Designing a minibinder against RecX

The target was the regulatory protein RecX from Pseudomonadota.

Target sequence: MSEADKARQALYATVTRQIESNTPPAAGKAMKRLREKGYSDEQAMGLIAAALSHEMTTVMKSGTTYNAARYAKSLDRLPKLPWSKA

Starting binder: SEFEEALEELYEFFFEELVKRGFSKEEAEKFLKEKIEAILKEIKEFKERGGVSEEEIELKHAMNLATFQFAVFKAIKKKEEEEQ

Structure prediction before any mutation:
Amino acid sequence: MSEADKARQALYATVTRQIESNTPPAAGKAMKRLREKGYSDEQAMGLIAAALSHEMTTVMKSGTTYNAARYAKSLDRLPKLPWSKA
Amino acid sequence: SEFEEALEELYEFFFEELVKRGFSKEEAEKFLKEKIEAILKEIKEFKERGGVSEEEIELKHAMNLATFQFAVFKAIKKKEEEEQ
């Protein structure tokens, strides 16, 4: 299994744990909302993973700590991606 | 493209971060370039399947960017564990 495959699996496992634990509640809400909009489970998982990864990079760039409200806001905006300017 | 610009911005940022954390410049460059090359190949092959929409391509972009970022996070975490 390639390193890219291992990274993807770990990322999706993290997202799955957030949804199953309802922590943050926005993760489960996003999954439900995206399914209702017609996204497949795989597409919805990928979008949530994108929001998580972006938040982690933002923490690294800014030197700030994790911001639960910011992460929840990015989840609420899906399928609009947090780096998109459109 | 916005996707390629995003990859370039992440490359520049992560290169500096990896070097700060003890990777040599050669190691950092190789790691990041190999990941980016794999991503670009996957995107090209996905587009060549035919019958893919613009939205599906944008989703594939997002998923690959997410995986790229997480691969860097894993590499950094592994390096930190080696220093403990």

Every structure and outcome here reflects how a computer model saw the interface, and none was measured at the bench.

Round 1. The binder received Phe13Val, Phe14Leu and Glu56Met, and computed binding fell sharply. In the parent sequence, the two rings in helix 1 lay against the target's Met60, with Phe13 also reaching target Lys61 and Phe14 target Thr57. Binder Glu56 had no consistent partner. The variant could not be placed reliably, perhaps because smaller side chains left this patch poorly covered.

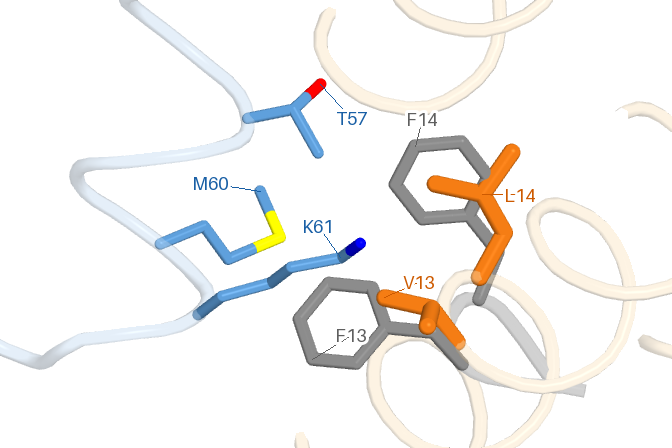
Phe13Val and Phe14Leu overlaid on the parent's pose, with old side chains gray, new ones orange, and target Thr57, Met60 and Lys61 blue. Dashes in these pictures mark polar contacts in a single prediction; the discussion ignores those that don't recur across predictions.

Round 2. Glu17Gln, in helix 1, was predicted to be neutral. Both side chains rested against the target's Met60, suggesting that this contact needed no negative charge. Binder Met63 also picked up target Glu42, but the parent sequence stayed.

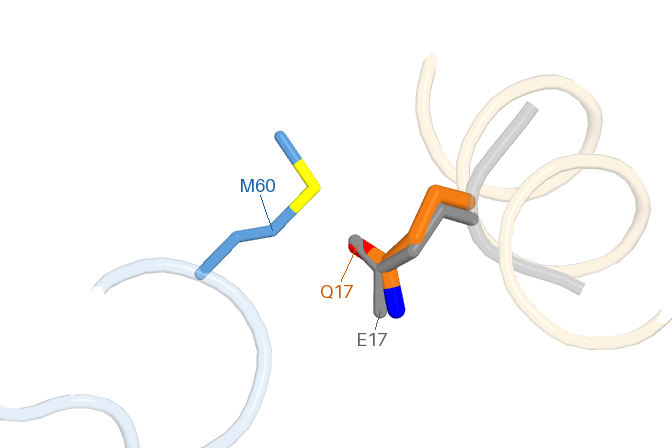
Glu17Gln beside target Met60.

Round 3. With Leu10Phe, Phe13Asp and Lys74Ile, predicted affinity was lower. The binder's Phe10 reached target Trp83, and its Asp13 formed a salt bridge with target Lys61. However, position 13 no longer covered target Met60, and Ile74 lost the lysine's contact with target Ala7. The new interactions apparently did not repay the lost nonpolar contact, and the set was dropped.

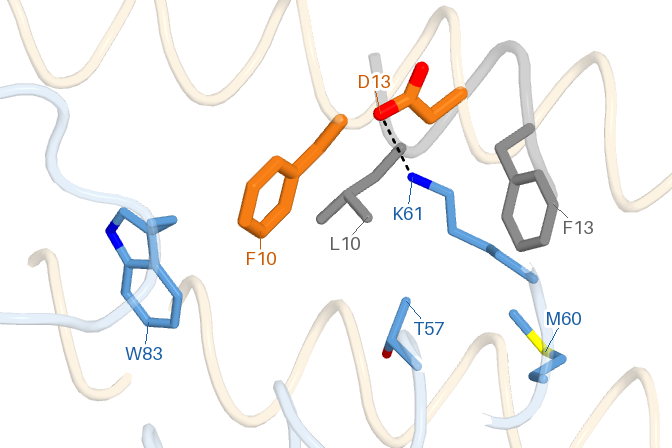
Phe13Asp and Leu10Phe with target Thr57, Met60, Lys61 and Trp83.

Round 4. Phe70Met, in helix 3, left computed binding about the same. The phenylalanine had sat among the target's Ala7, Ala10, Leu11 and Met56, and methionine kept all but Ala10. A flexible hydrophobic chain seemed an adequate substitute for the ring, though the parent sequence was retained.

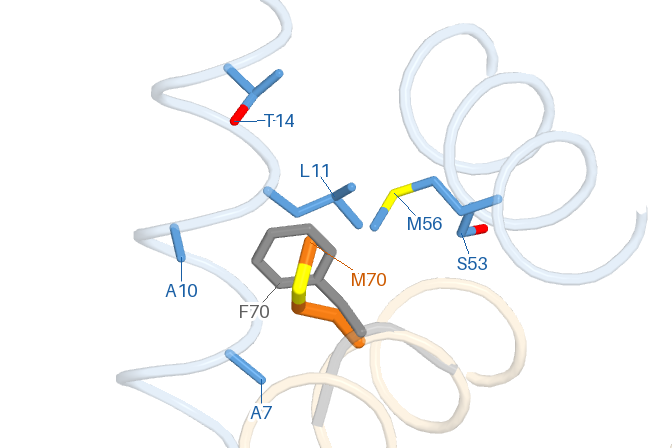
Phe70Met among target Ala7, Ala10, Leu11, Ser53 and Met56.

Round 5. The pair Leu65Gln and Phe70Leu was predicted to be strongly deleterious. No dependable binding arrangement emerged. Glutamine put a polar group where the binder's Leu65 had met target Trp83, and branched leucine may have fitted the site around target Leu11 less well than methionine had. Either could have been responsible.

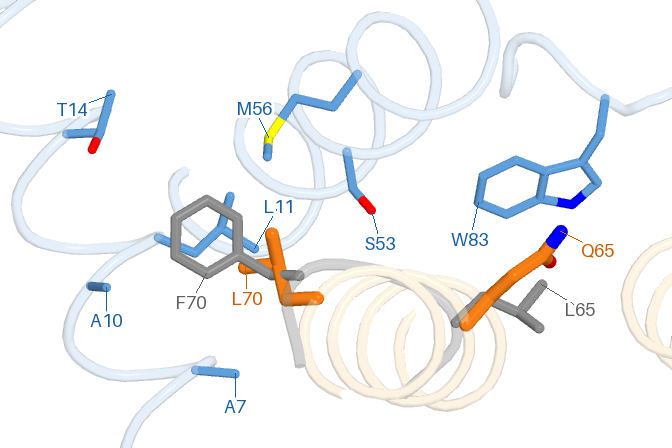
Phe70Leu and Leu65Gln with target Ala7, Ala10, Leu11, Met56 and Trp83.

Round 6. Phe13Leu, Glu17Leu and Leu59Lys together were expected to hurt badly. The position of the binder became uncertain. Its residues 13 and 17 had both touched target Met60, while Leu59, in helix 3, had nestled against target Tyr39, Gln43 and Leu47. Losing a ring at one site and adding a charge to the other were both plausible causes.

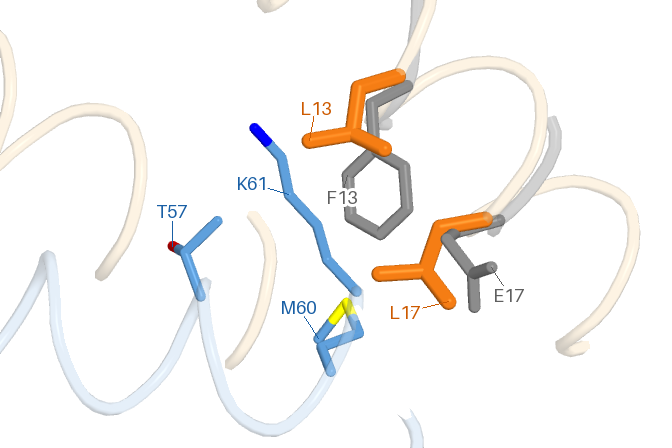
Phe13Leu and Glu17Leu overlaid on the parent's pose, near target Thr57, Met60 and Lys61.

Round 7. After Phe70Arg and Phe73Asn, predicted affinity was far lower. These rings had occupied neighboring turns of the binder's helix 3, sharing target Met56, with Phe73 extending to target Thr57 and Met60. The variant had no trustworthy docked structure, as one might expect when charged and polar groups face a greasy surface.

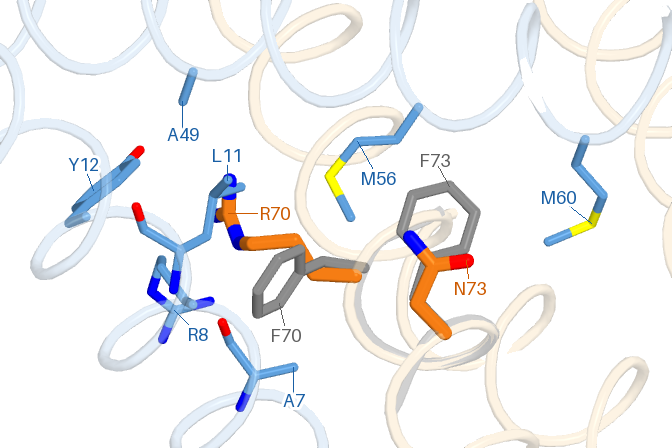
Phe70Arg and Phe73Asn overlaid on the parent's pose, with target Ala7, Leu11, Met56 and Met60.

Round 8. Phe14Tyr, Glu56Ile, Leu59Tyr and Ala66Glu sent computed binding steeply down. The model gave no credible placement, so the cause remained open. One suspect was binder position 66, where alanine had sat close against the target's Ala49, Ala50 and Ser53, probably leaving little room for a charged glutamate.

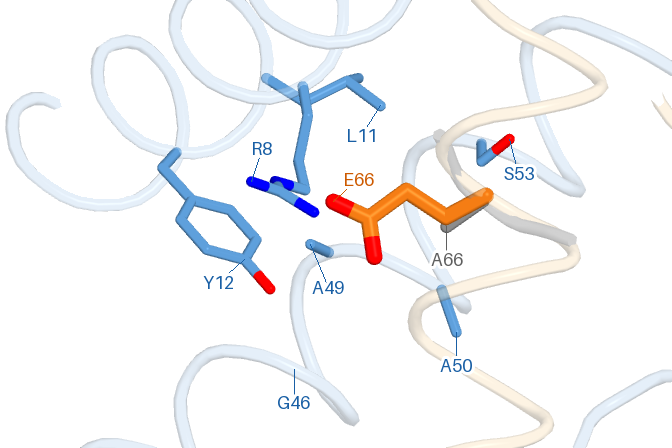
Ala66Glu with target Leu11, Ala49, Ala50 and Ser53.

Round 9. Combining Met63Gly with Phe70Met was predicted to be very harmful. The binder's Gly63 lost the contact with target Gly46, and its Ala66 lost the one with target Ala50. Since Phe70Met alone had been neutral, suspicion fell on the glycine, which offers no side chain and tends to destabilize a helix.

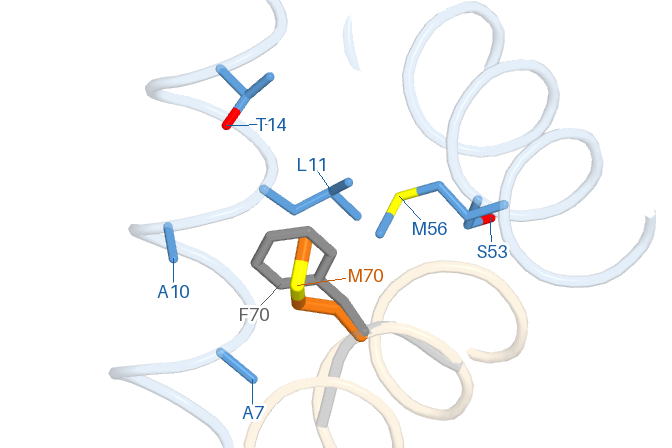
Phe70Met with target Ala7, Ala10, Leu11 and Met56.

Round 10. Computed binding dropped a long way with Phe13Met, Glu56Tyr, Thr67Lys and Phe73Lys. No convincing complex was found. The binder had given up two rings that covered target Met60, and its position 67 now carried a positive charge where threonine had touched target Arg8. Poorer packing and charge repulsion may both have contributed.

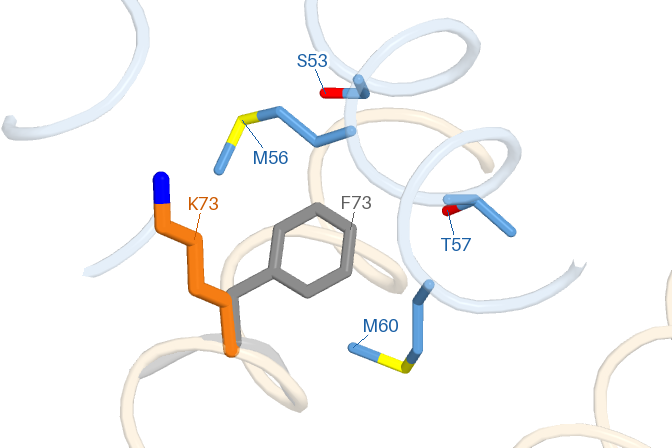
Phe73Lys overlaid on the parent's pose, with target Ser53, Met56, Thr57 and Met60.

Round 11. Glu17Arg, Leu65Ala and Phe73Leu were expected to hurt considerably. Even so, the binder's Arg17 still touched target Met60, its Ala65 target Trp83, and its Leu73 target Met56 and Met60. Position 73 did lose target Thr57, and contacts with target Gly46 and Ala7 disappeared elsewhere. The smaller side chains at 65 and 73 may have covered their partners less fully.

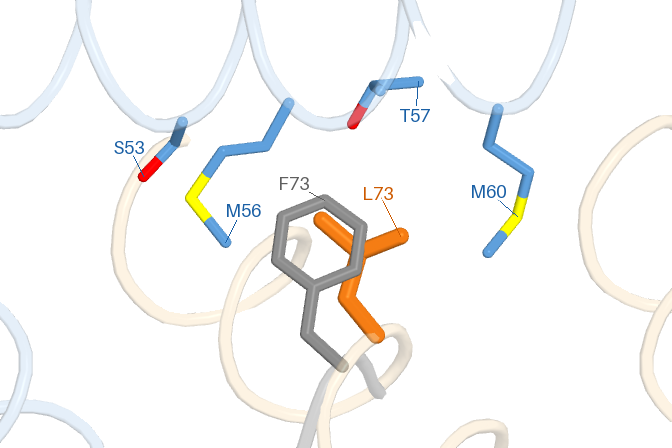
Phe73Leu beside target Ser53, Met56, Thr57 and Met60.

Round 12. With Ala6Glu, Thr67Asp and Phe70Met, computed binding went up. In helix 1, the binder's Glu6 reached target Trp83, where alanine had made no lasting contact. In helix 3, Asp67 turned a simple contact with target Arg8 into a salt bridge, and Met70 stayed against target Leu11 and Met56. Given the earlier neutral result for Phe70Met, one or both acidic residues probably supplied the gain. This became the parent sequence.

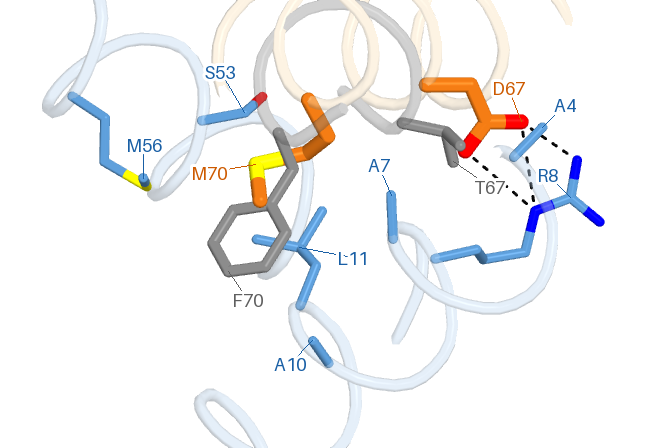
Phe70Met and Thr67Asp with target Ala7, Arg8, Leu11 and Met56.

Round 13. Leu59Ile on its own was predicted to be beneficial. In this parent, the binder's leucine touched target Gln43 and Leu47 but no longer Tyr39. Isoleucine reached all of them, and binder Met63 regained target Gly46. Moving the branch point of a hydrophobic side chain apparently improved the fit, and the mutation was carried forward.

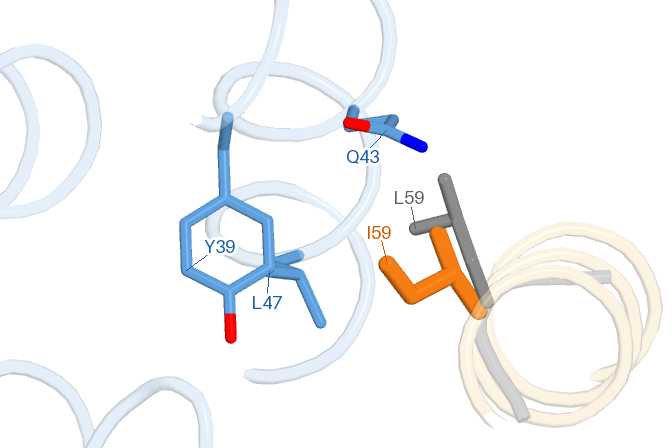
Leu59Ile with target Tyr39, Gln43 and Leu47.

Round 14. Predicted affinity was much lower for Phe13Tyr, Ile59Asn and Ala66Tyr. The model could not settle on a placement. Asparagine made the binder's hydrophobic position 59 polar, and its position 13 gained a hydroxyl near target Met60. The binder's Ala66 had only grazed target Leu11, Ala49, Ala50 and Ser53, but that gap may have been too narrow for tyrosine.

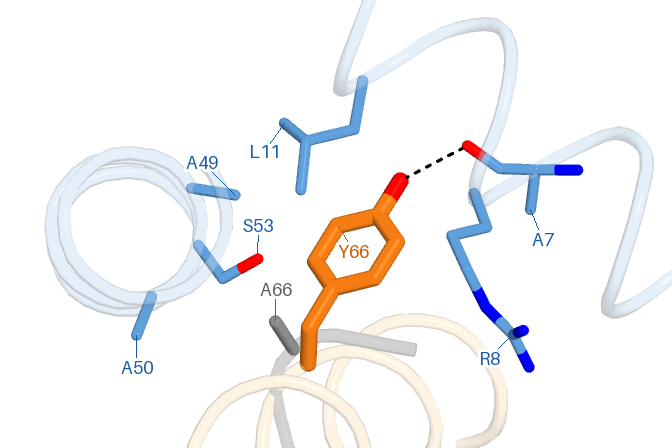
Ala66Tyr with target Leu11, Ala49, Ala50 and Ser53.

Round 15. Leu65Met, Asp67Gln and Ile76Val proved highly deleterious in the prediction. The binder's Met65 kept target Trp83. Its Gln67 touched target Ala4 but offered target Arg8 a hydrogen bond in place of the salt bridge, and the shorter Val76, in helix 3, fell away from target Met60. The missing charge pair was a likely contributor, though it was not tested alone.

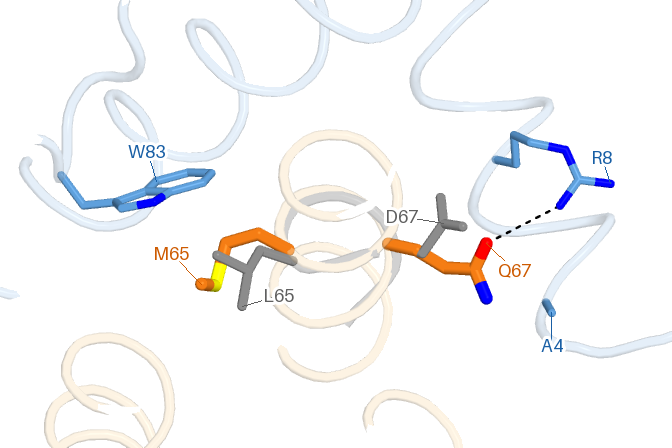
Asp67Gln and Leu65Met with target Ala4, Arg8 and Trp83.

Round 16. Met63Lys and Leu65Ile were expected to help. The binder's Lys63 still lay over target Gly46 and added a salt bridge with target Glu42, a good match for lysine's hydrocarbon stem and charged tip. Its Ile65 remained against target Trp83, and its Ala66 regained target Ala50. The credit could not be divided, and both mutations entered the parent sequence.

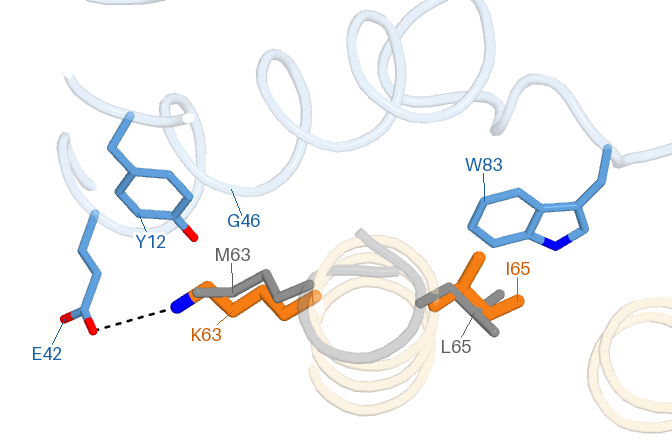
Met63Lys and Leu65Ile with target Tyr12, Glu42, Gly46 and Trp83.

Round 17. The single mutation Phe13Leu drove computed binding far down. Leucine still touched the target's Met60 and Lys61, but binder Ala66 lost target Ala50 and binder Ile76 lost target Met60. Those modest changes did not fully explain so large a fall. The broad ring may have helped seat the whole binder, and its loss might also have contributed in rounds 1, 3, 6 and 10. Phenylalanine stayed.

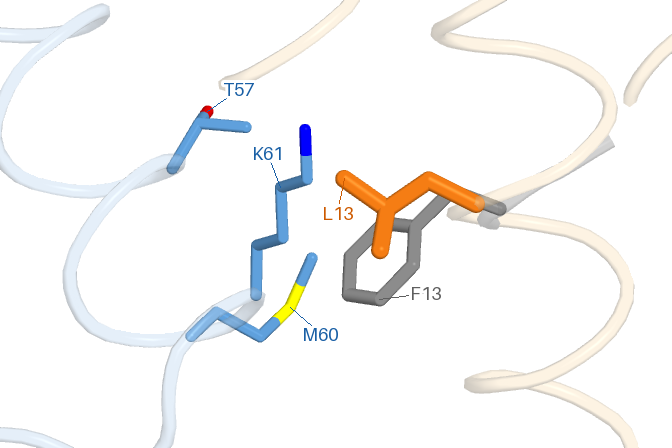
Phe13Leu with target Thr57, Met60 and Lys61.

Round 18. With Glu58Asn, Lys63Val, Gln69Ile and Lys74Ala, all in helix 3, predicted affinity was higher. The binder's Asn58 formed a hydrogen bond to the backbone of target Pro79 and leaned on target Leu81, which glutamate had only brushed. Its Ile69 rested on target Ser53, giving up hydrogen bonds to that residue and target Thr57. Val63 and Ala74 surrendered salt bridges with target Glu42 and Glu3, respectively, while binder Phe13 gained target Thr57 and binder Met70 gained target Ala7. The new hydrogen bond and shifted packing may have outweighed the losses, and all four mutations were kept.

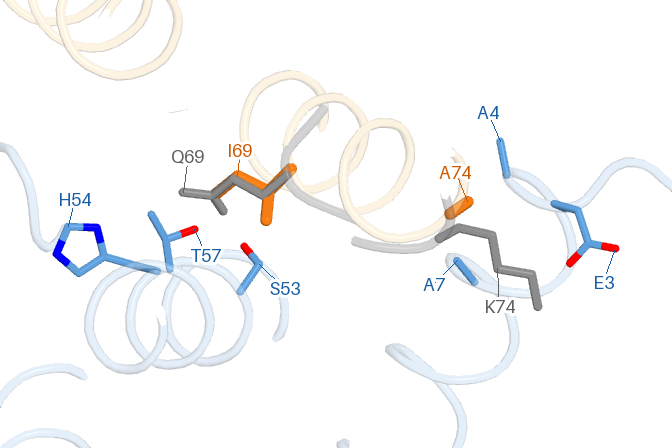
Gln69Ile and Lys74Ala with target Glu3, Ala7, Ser53 and Thr57.

That variant was the best overall, with a confidently modelled interface and computed binding far above the start. It carried Ala6Glu, Glu58Asn, Leu59Ile, Met63Val, Leu65Ile, Thr67Asp, Gln69Ile, Phe70Met and Lys74Ala.

Final binder: SEFEEELEELYEFFFEELVKRGFSKEEAEKFLKEKIEAILKEIKEFKERGGVSEEEINIKHAVNIADFIMAVFAAIKKKEEEEQ

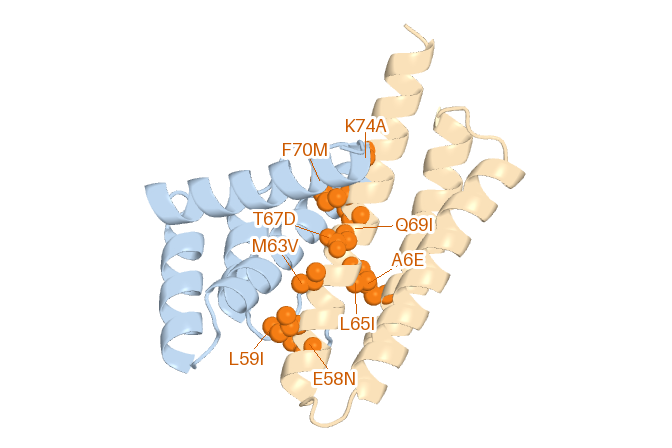
The final complex, with the target pale blue, the binder pale orange, and side chains that differ from the start as orange spheres.

So what did RecX want from a binder? Above all, the predictions favored hydrophobic cover for the target's Met56, Thr57 and Met60, supplied by the binder's Phe13, Phe14 and Phe73. At binder position 70, either phenylalanine or methionine suited target Leu11 and Met56. Isoleucine was preferred to leucine at binder position 59, against target Tyr39, Gln43 and Leu47, and either served at 65, beside target Trp83. Single mutations supported the choices at 13, 59 and 70, while the rest were inferred from combinations.

Around that core, the favored designs placed Asp67 opposite target Arg8, Glu6 against target Trp83, and Asn58 by the backbone of target Pro79. Salt bridges to target Glu42 and Glu3 appeared dispensable. The predictions argued against replacing Phe13, even with leucine. More tentatively, they disfavored enlarging the binder's Ala66, putting glycine at 63, removing the negative charge at 67, and introducing polar or charged side chains at 59, 65, 70 or 73.